Redesigning a nanobody against a Stenotrophomonas fimbrial protein

The binder covers a surface of strands and loops on a fimbrial protein from Stenotrophomonas. Nonpolar side chains lie in the middle of this patch, with polar and charged ones around them.

Target sequence: MNTLLKKAALVAALATASLSAHAAEVDISVWADVDPTLSLMKADGTALDDSVKLSHDAATGLLIPWSVPVRIHSNDTDKDIEVRLGFDPTLQRDTGGGTPIPLAVSLNGQALTTTARTYDASAIFDGALPGRSIPMDLRIAQGNSTAIADAGKYNGIVRVVMLQAP

Starting nanobody: QVQLVESGGGLVQSGDSLRLSCTASGRSISSYEMGWYRQAPGKRRELVADISTIDFPNYADSVKGRFTISRDNTKDTVYLQMNSLKPEDTAVYYCNAHRGDDGENYWGKGTQVTVSS

The predicted pose of the binder on its target:
């Protein structure tokens, strides 16, 4: 029996944040490749936004964490899903210079890295909606505690890759 | 517009528990990520805990296992249960409502928590 193992990459939304005197509006792209065996959608059934703005908080000097509920759609809900980042995500200042801002990404409370993490089919596919997982929190936060010093517009990509396990 | 009012702060002793409440008016909080931040004298404001629109909580490392965030959308209220309080938890605690889709971001005026040794 041929197991159709499909690679899906999520389209990262480009985020821009409007900030005060020394802050930046930042967009984070959430990105997916269209794979007829797997997709990631907002929990309300709509597509992920092409870009997401992260708000900067002057009092913390950091980005405010952002989250959205999502569901994995799968053509075979008996298969575990392997999820990883395509690369370590950062925000970079459009005009150059400055220090790149690392991002931390989690799905359903589990940190995502470039090493695949397995989501057990029995844990995420409860049968309530055919072909769809439970709602899971997709969270993007600043990956360090370093206050953002350089004003400007920052952009980057969060790429989430999903594969059905054999 | 969303207005946030914190309550439940006060003076307590090390090891005590305290429960903070933040009540919103103007709109339902059901579509907002809610959070608690704190600012100690001479320090930047820091995230303590937040909770997603599907009730998924996140905590700063310094408070994991001691603090619990929860929300009740029917009362438009978010809570912070603080157990095993330490003097380093002394700060003004601020409620936050954030929605990244439209950039909405609201802050309360804060409530003082003081933990004596």
């Amino acid at each position: 029996m041929n197991t159709l193992l499909k690679k899906a990459a999520l389209v990262a939304a480009l985020a821009t944040a409007s900030l005060s005197a020394h802050a930046a509006e930042v967009d984070i792209s959430v990105w997916a490749d269209v794979d007829p065996t797997l997709s990631l959608m907002k929990a309300d059934g709509t597509a992920l936004d092409d870009s997401v703005k992260l708000s900067h908080d002057a009092a913390t000097g950091l980005l405010i964490p952002w989250s959205v509920p999502v569901r994995i759609h799968s053509n075979d809900t008996d298969k575990d899903i392997e999820v990883r980042l395509g690369f370590d995500p950062t925000l970079q200042r459009d005009t150059g210079g400055g220090t790149p801002i690392p991002l931390a990404v989690s799905l359903n409370g589990q940190a995502l890295t470039t090493t695949a993490r397995t989501y057990d089919a029995s844990a995420i596919f409860d049968g309530a909606l055919p072909g769809r997982s439970i709602p899971m929190d997709l969270r993007i936060a600043q990956g360090n505690s370093t206050a953002i010093a350089d004003a400007g517009k920052y952009n980057g990509i969060v790429r989430v890759v999903m594969l059905q396990a054999p | 517009q969303v207005q946030l009012v914190e309550s439940g702060g006060g003076l307590v002793q090390s090891g005590d528990s305290l429960r903070l409440s933040c009540t919103a008016s103007g709109r339902s909080i059901s579509s907002y990520e809610m959070g608690w931040y704190r600012q100690a004298p001479g320090k930047r404001r820091e995230l303590v805990a937040d909770i997603s629109t599907i009730d998924f909580p996140n905590y700063a490392d310094s408070v994991k296992g001691r603090f619990t965030i929860s929300r009740d959308n029917t009362k438009d209220t978010v809570y912070l249960q603080m157990n095993s309080l330490k003097p380093e938890d002394t700060a003004v605690y601020y409620c936050n409502a954030h929605r990244g889709d439209d950039g909405e971001n609201y802050w309360g005026k804060g409530t003082q928590v003081t933990v004596s040794s």

At the outset, the nanobody's CDR1 and CDR3 meet the target's Ile64 to Ser67, CDR2 covers Pro69 and Pro135 to Arg139, and the framework holds the loop from Asp57 to Thr60. Numbering is sequential along each chain and follows no antibody scheme. Every structure and outcome here is a computed prediction, not a laboratory measurement. Replacements are always in the binder, and each trial is compared with the reference, the best design so far.

Trial 1. E33W+N58F replaces CDR1 Glu33, which lies against the target's Trp66 and hydrogen-bonds to Ser67, and CDR2 Asn58, which rests on the target's Arg139. The computed effect on binding is strongly negative, and the starting design remains the reference. No reliable complex emerges. The aromatic rings may crowd the interface, but neither can be blamed individually.

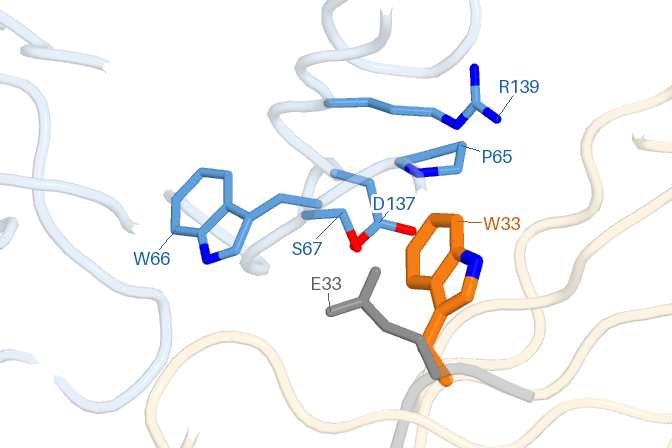
E33W near the target's Pro65, Trp66, Ser67, Asp137 and Arg139, with the old side chain gray, the new one orange and target residues blue. Throughout, dashed lines are the polar contacts of just the one model drawn; the description keeps to bonds found in a majority of the models.

Trial 2. E33Q alone removes the charge from the glutamate beside the target's Trp66 and Ser67. It strengthens predicted binding and becomes the reference. Gln33 still hydrogen-bonds to Ser67 and now bonds to the Pro65 backbone, while framework Arg44 gains contact with the target's Ala147. An amide can donate a hydrogen bond to a backbone carbonyl, as a carboxylate cannot, and is probably easier to bury here.

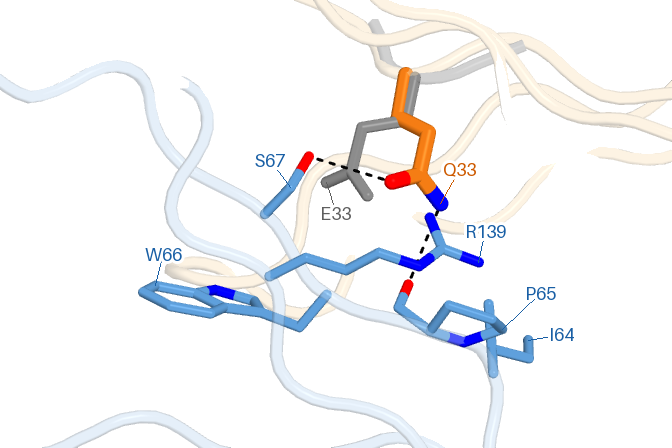
E33Q with the target's Ile64, Pro65, Trp66, Ser67 and Arg139.

Trial 3. F56W enlarges the CDR2 ring that rests on the target's Asn108, Gly109 and Asp137. With this replacement, binding would probably be compromised, so the reference stays. Trp56 reaches Asn108 and Asp137 but loses Gly109. This polar spot seems to offer little reward for a larger ring.

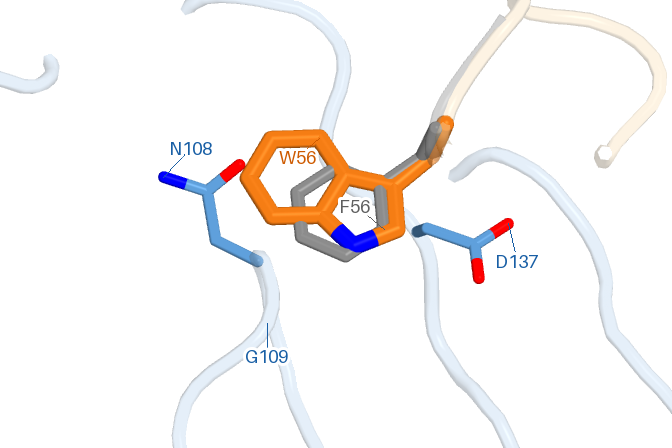
F56W with the target's Asn108, Gly109 and Asp137.

Trial 4. Q33L+D101K replaces Gln33, bonded to the target's Pro65 and Ser67, and CDR3 Asp101, which forms a salt bridge with the target's Lys42 but lies near its like-charged Asp49. The pair boosts predicted affinity and is carried forward. Leu33 sits against Pro65, and Lys101 lies on the target's Asp49 and Val52, pairing backbone to backbone with Lys53. The binder's Arg45 regains a salt bridge to Asp57 and its Gly103 bonds to Ser55, while its Arg44 and Ser52 lose their links to Ala147 and Asp137. Relief of charge repulsion and nonpolar packing on proline could each contribute.

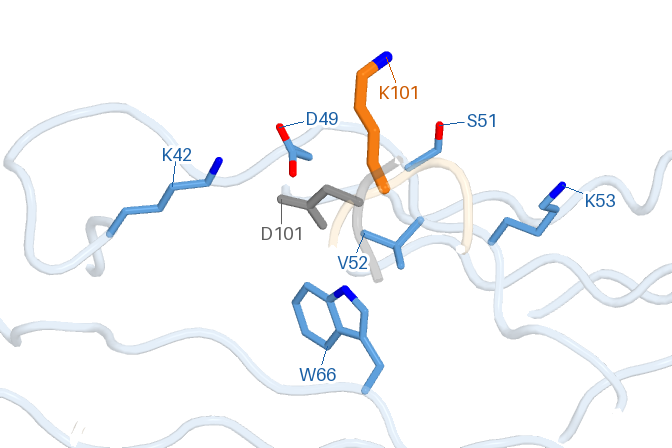
D101K with the target's Lys42, Asp49, Ser51, Val52, Lys53 and Trp66.

Trial 5. G103S adds a side chain to a CDR3 glycine whose backbone bonds to the target's Ser55. Predicted affinity is about the same, and the reference keeps glycine. Ser103 adds hydrogen bonds to the target's Lys53 and Ser55, and the binder's His98 meets Trp66. The extra contacts bring no clear gain, perhaps because they only replace bonds to water.

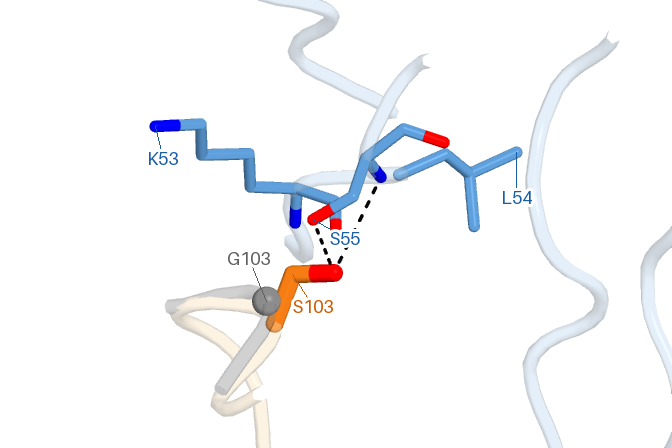
G103S with the target's Lys53, Leu54 and Ser55.

Trial 6. L33F puts a ring in place of the leucine touching the target's Pro65. The variant is expected to bind far worse and is set aside. It has no trustworthy docked arrangement. Since this replacement stands alone, it suggests that the site cannot fit a rigid aromatic group, which would also be consistent with trial 1.

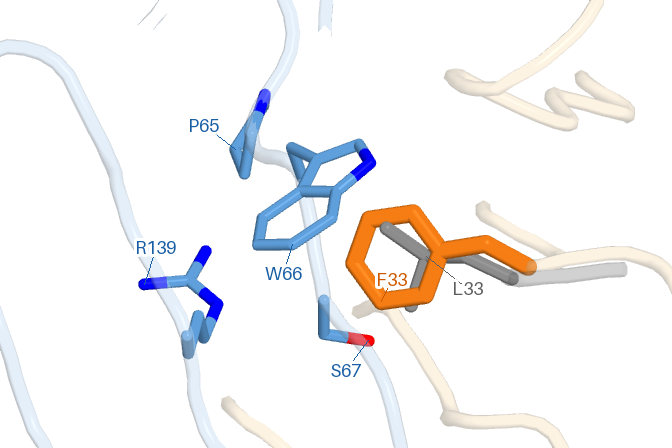
L33F with the target's Pro65, Trp66, Ser67 and Arg139.

Trial 7. D50L replaces the CDR2 aspartate that forms a salt bridge with the target's Arg139. The computed result is strongly negative for binding, so Asp50 stays. The complex cannot be modelled with confidence. Leucine is similar in size but cannot offset the arginine's charge, which points to the salt bridge as an anchor.

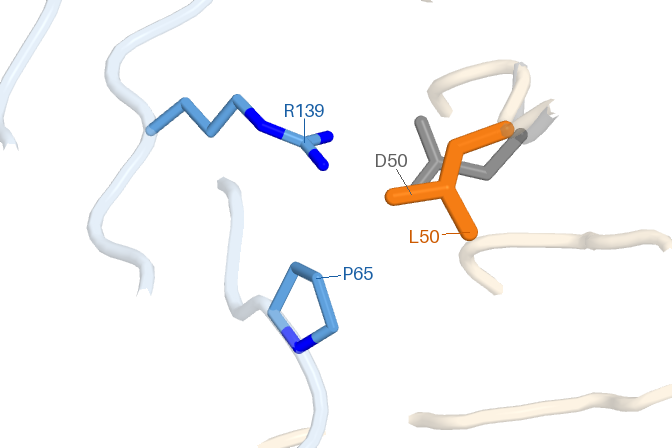
D50L laid onto the earlier design's pose, with the target's Pro65 and Arg139.

Trial 8. I54T shrinks the CDR2 residue nestled among the target's Pro69, Pro135, Met136 and Asp137. This weakens predicted binding and is not kept. Thr54 retains only Pro135. The binder's Ser52 and Gly100 gain contacts with Asp137 and Trp66, while its Phe56 and Trp107 lose Asp137 and Asp57. A smaller, more polar side chain probably fills this largely nonpolar hollow less well.

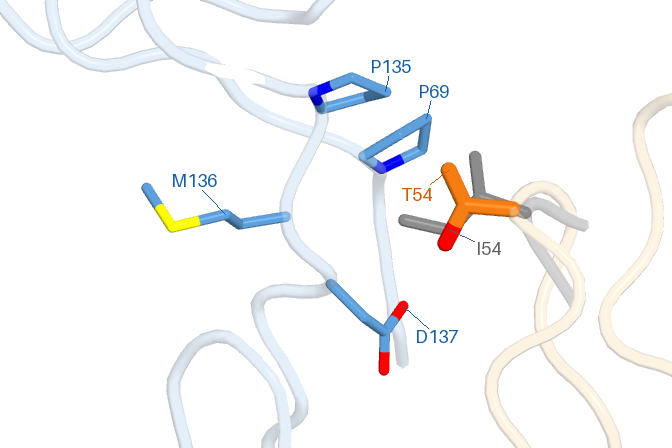
I54T with the target's Pro69, Pro135, Met136 and Asp137.

Trial 9. T53W+H98F alters CDR2 Thr53, which only grazes the target's Pro69, and CDR3 His98, which leans on the target's Ile64. Binding would probably suffer greatly, and the reference stands. No dependable binding arrangement is found. Added bulk or lost polar groups could be responsible, at either position.

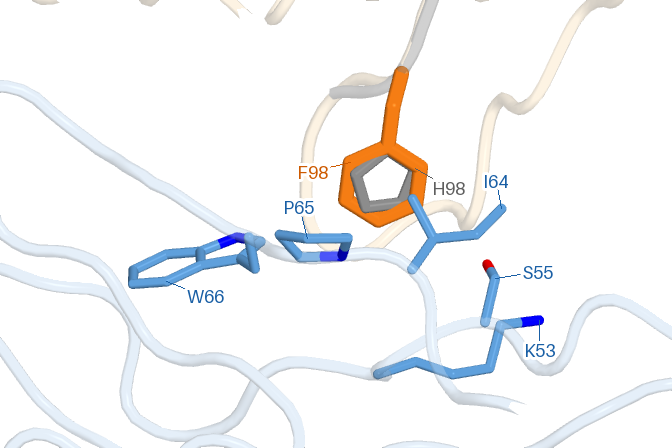
H98F laid onto the earlier design's pose, with the target's Lys53, Ser55, Ile64, Pro65 and Trp66.

Trial 10. S52D puts a charge on a CDR2 serine in slight contact with the target's Ser67 and Asp137. It severely compromises predicted affinity and is dropped. The binder's placement becomes uncertain. A carboxylate here would probably repel Asp137, so even a lightly touching position can have strict requirements.

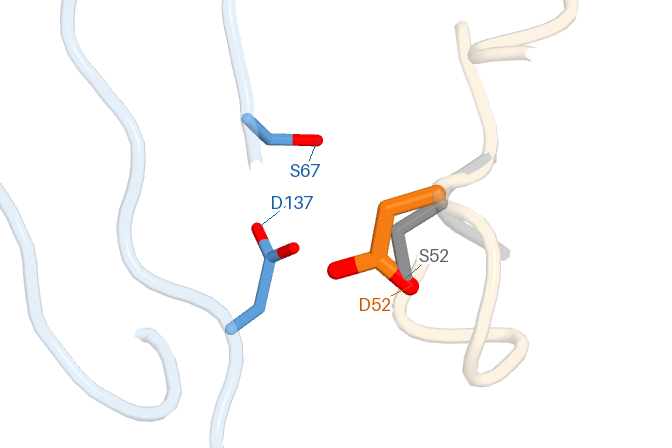
S52D laid onto the earlier design's pose, with the target's Ser67 and Asp137.

Trial 11. T53E+H98N returns to the threonine near the target's Pro69 and the histidine on its Ile64. Predicted affinity increases, and this pair joins the reference. Glu53 now rests on Pro69, while Asn98 keeps Ile64 and hydrogen-bonds to the Pro65 backbone. The binder's Leu33 also reaches Trp66, and its Gly100 backbone bonds to that residue. Glutamate's reach and asparagine's compact amide may both improve the fit, but their shares are unknown.

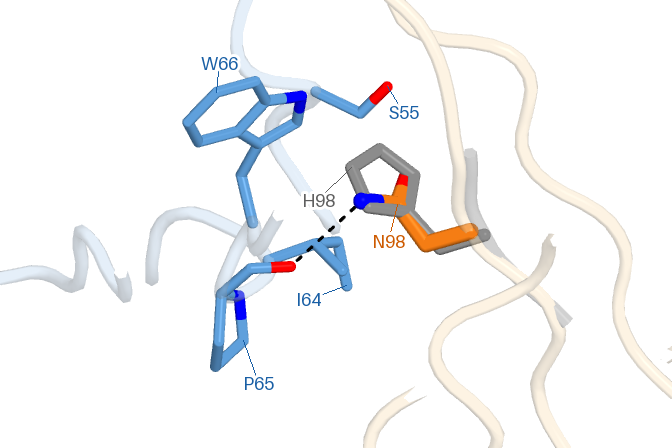
H98N with the target's Ser55, Ile64, Pro65 and Trp66.

Trial 12. N96D swaps amide for acid at a CDR3 residue that just brushes the target's Ile64. The variant is predicted to bind far worse, so Asn96 stays. Asp96 brushes Ile64 as before, yet the binder's Lys101 loses its hold on the target's Val52 and Lys53. The local contact does not explain this, though a poorly solvated charge might shift CDR3.

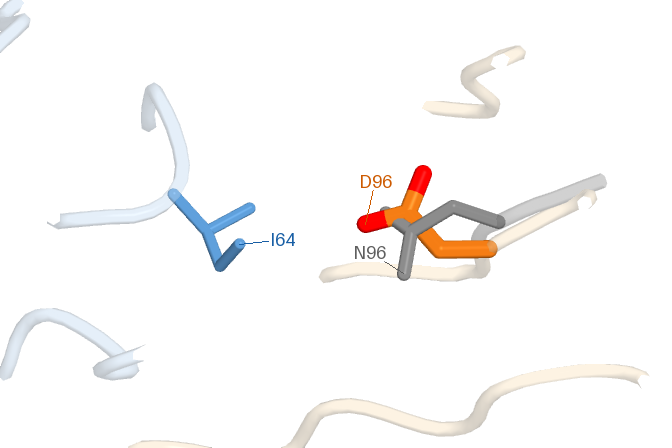
N96D with the target's Ile64.

Trial 13. D50H+I54P replaces both the salt-bridge partner of the target's Arg139 and the isoleucine among its Pro69, Pro135, Met136 and Asp137. The computed effect on binding is heavily negative, leaving the reference in place. No credible complex results. Histidine lacks the negative charge, and proline may distort CDR2 while filling less space. Trials 7 and 8 suggest that either could hurt.

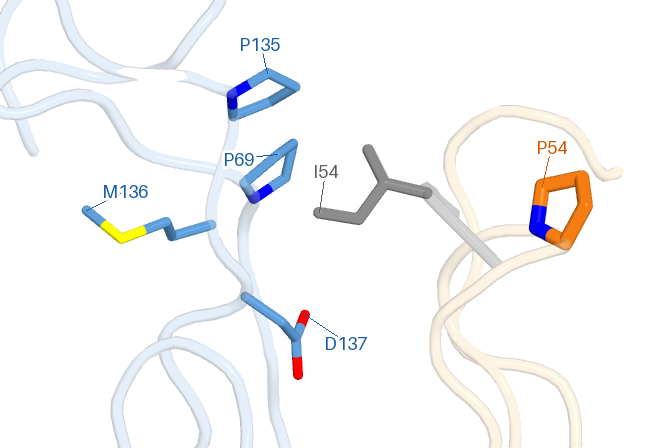
I54P laid onto the earlier design's pose, with the target's Pro69, Pro135, Met136 and Asp137.

Trial 14. L33V+D50W shortens the leucine on the target's Pro65 and Trp66 and replaces the aspartate paired with its Arg139. This greatly weakens predicted binding, and neither replacement is kept. The docking is again unreliable. Losing the salt bridge may be explanation enough, so little can be concluded about valine.

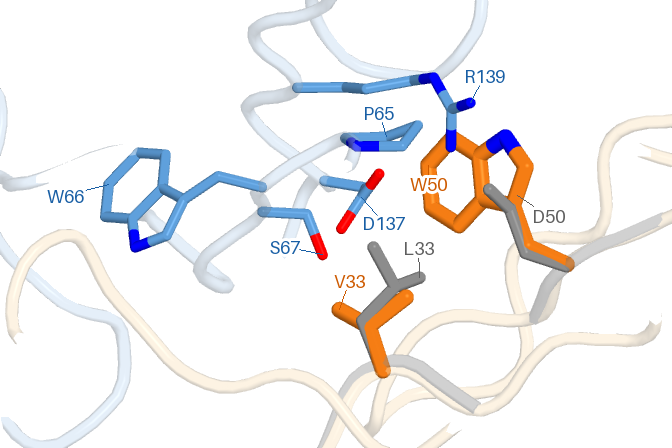
L33V+D50W laid onto the earlier design's pose, with the target's Pro65, Trp66, Ser67, Asp137 and Arg139.

Trial 15. F56S removes the ring resting on the target's Asn108, Gly109 and Asp137. Binding would probably improve, and the variant becomes the reference. Ser56 gives up the packing but hydrogen-bonds to Asp137, and the binder's Leu33 extends its contact to Ser67. Together with trial 3, this suggests that a small hydrogen-bond donor suits the nearby carboxylate better than a ring does.

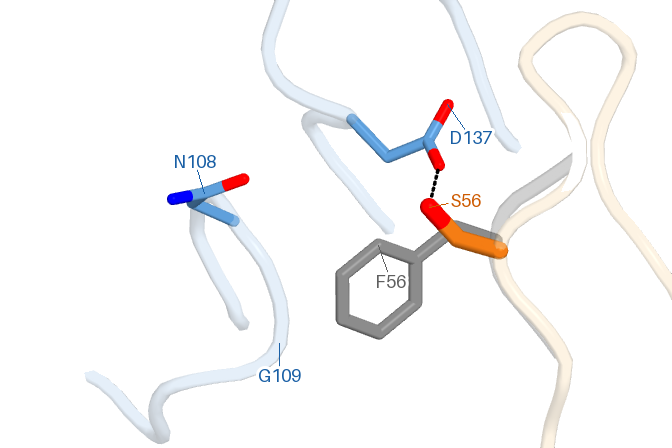
F56S with the target's Asn108, Gly109 and Asp137.

Trial 16. L33M+N98R replaces Leu33, lying along the target's Pro65, Trp66 and Ser67, and Asn98, which touches its Ile64 and bonds to its Pro65 backbone. The pair sharply lowers predicted affinity and is not adopted. Met33 loses Ser67, while Arg98 keeps the asparagine's contacts. Farther off, the binder's Lys101 leaves the target's Val52 and Lys53, and its Trp107 leaves Ile64. The longer side chains may displace CDR3, though neither is tested alone.

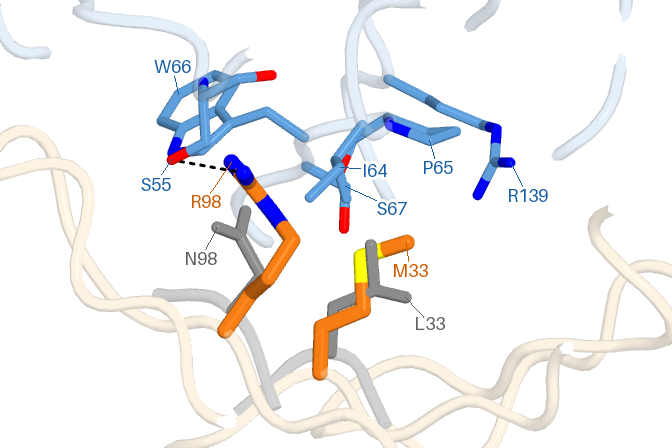
L33M+N98R with the target's Ser55, Ile64, Pro65, Trp66, Ser67 and Arg139.

The best design overall comes from trial 15 and differs from the start by E33L+T53E+F56S+H98N+D101K. Its interface is modelled with confidence, and its predicted binding is far better than the starting design's.

Final sequence: QVQLVESGGGLVQSGDSLRLSCTASGRSISSYLMGWYRQAPGKRRELVADISEIDSPNYADSVKGRFTISRDNTKDTVYLQMNSLKPEDTAVYYCNANRGKDGENYWGKGTQVTVSS

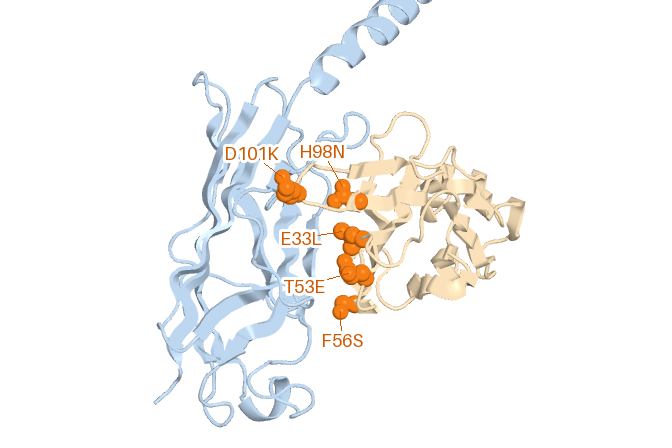
The final complex, with the target pale blue, the binder pale orange and side chains that differ from the start as orange spheres.

On CDR2, the predictions favor an acid at position 50 for the target's Arg139, and isoleucine at 54 to fill the hollow by Pro69, Pro135 and Met136. Facing the target's Asp137, they favor small neutral donors, the serines at binder positions 52 and 56.

Along the target's Ile64 to Ser67, they favor an uncharged, medium-sized residue at binder position 33 and a compact amide at 98. Lysine at 101 appears to suit the target's Asp49, with the CDR3 backbone bonding to Lys53, Ser55 and Trp66. Support for the binder's Leu33, Glu53, Asn98 and Lys101 comes from paired replacements only. Framework Tyr37, Arg45 and Trp107 complete the interface around the target's Asp57 to Ile64, but are never varied.

The predictions argue against aromatic rings at binder positions 33 and 56, acids at 52 and 96, a smaller polar residue at 54, and giving up the charge at 50. They reward matching size and charge to each patch more than simply adding contacts.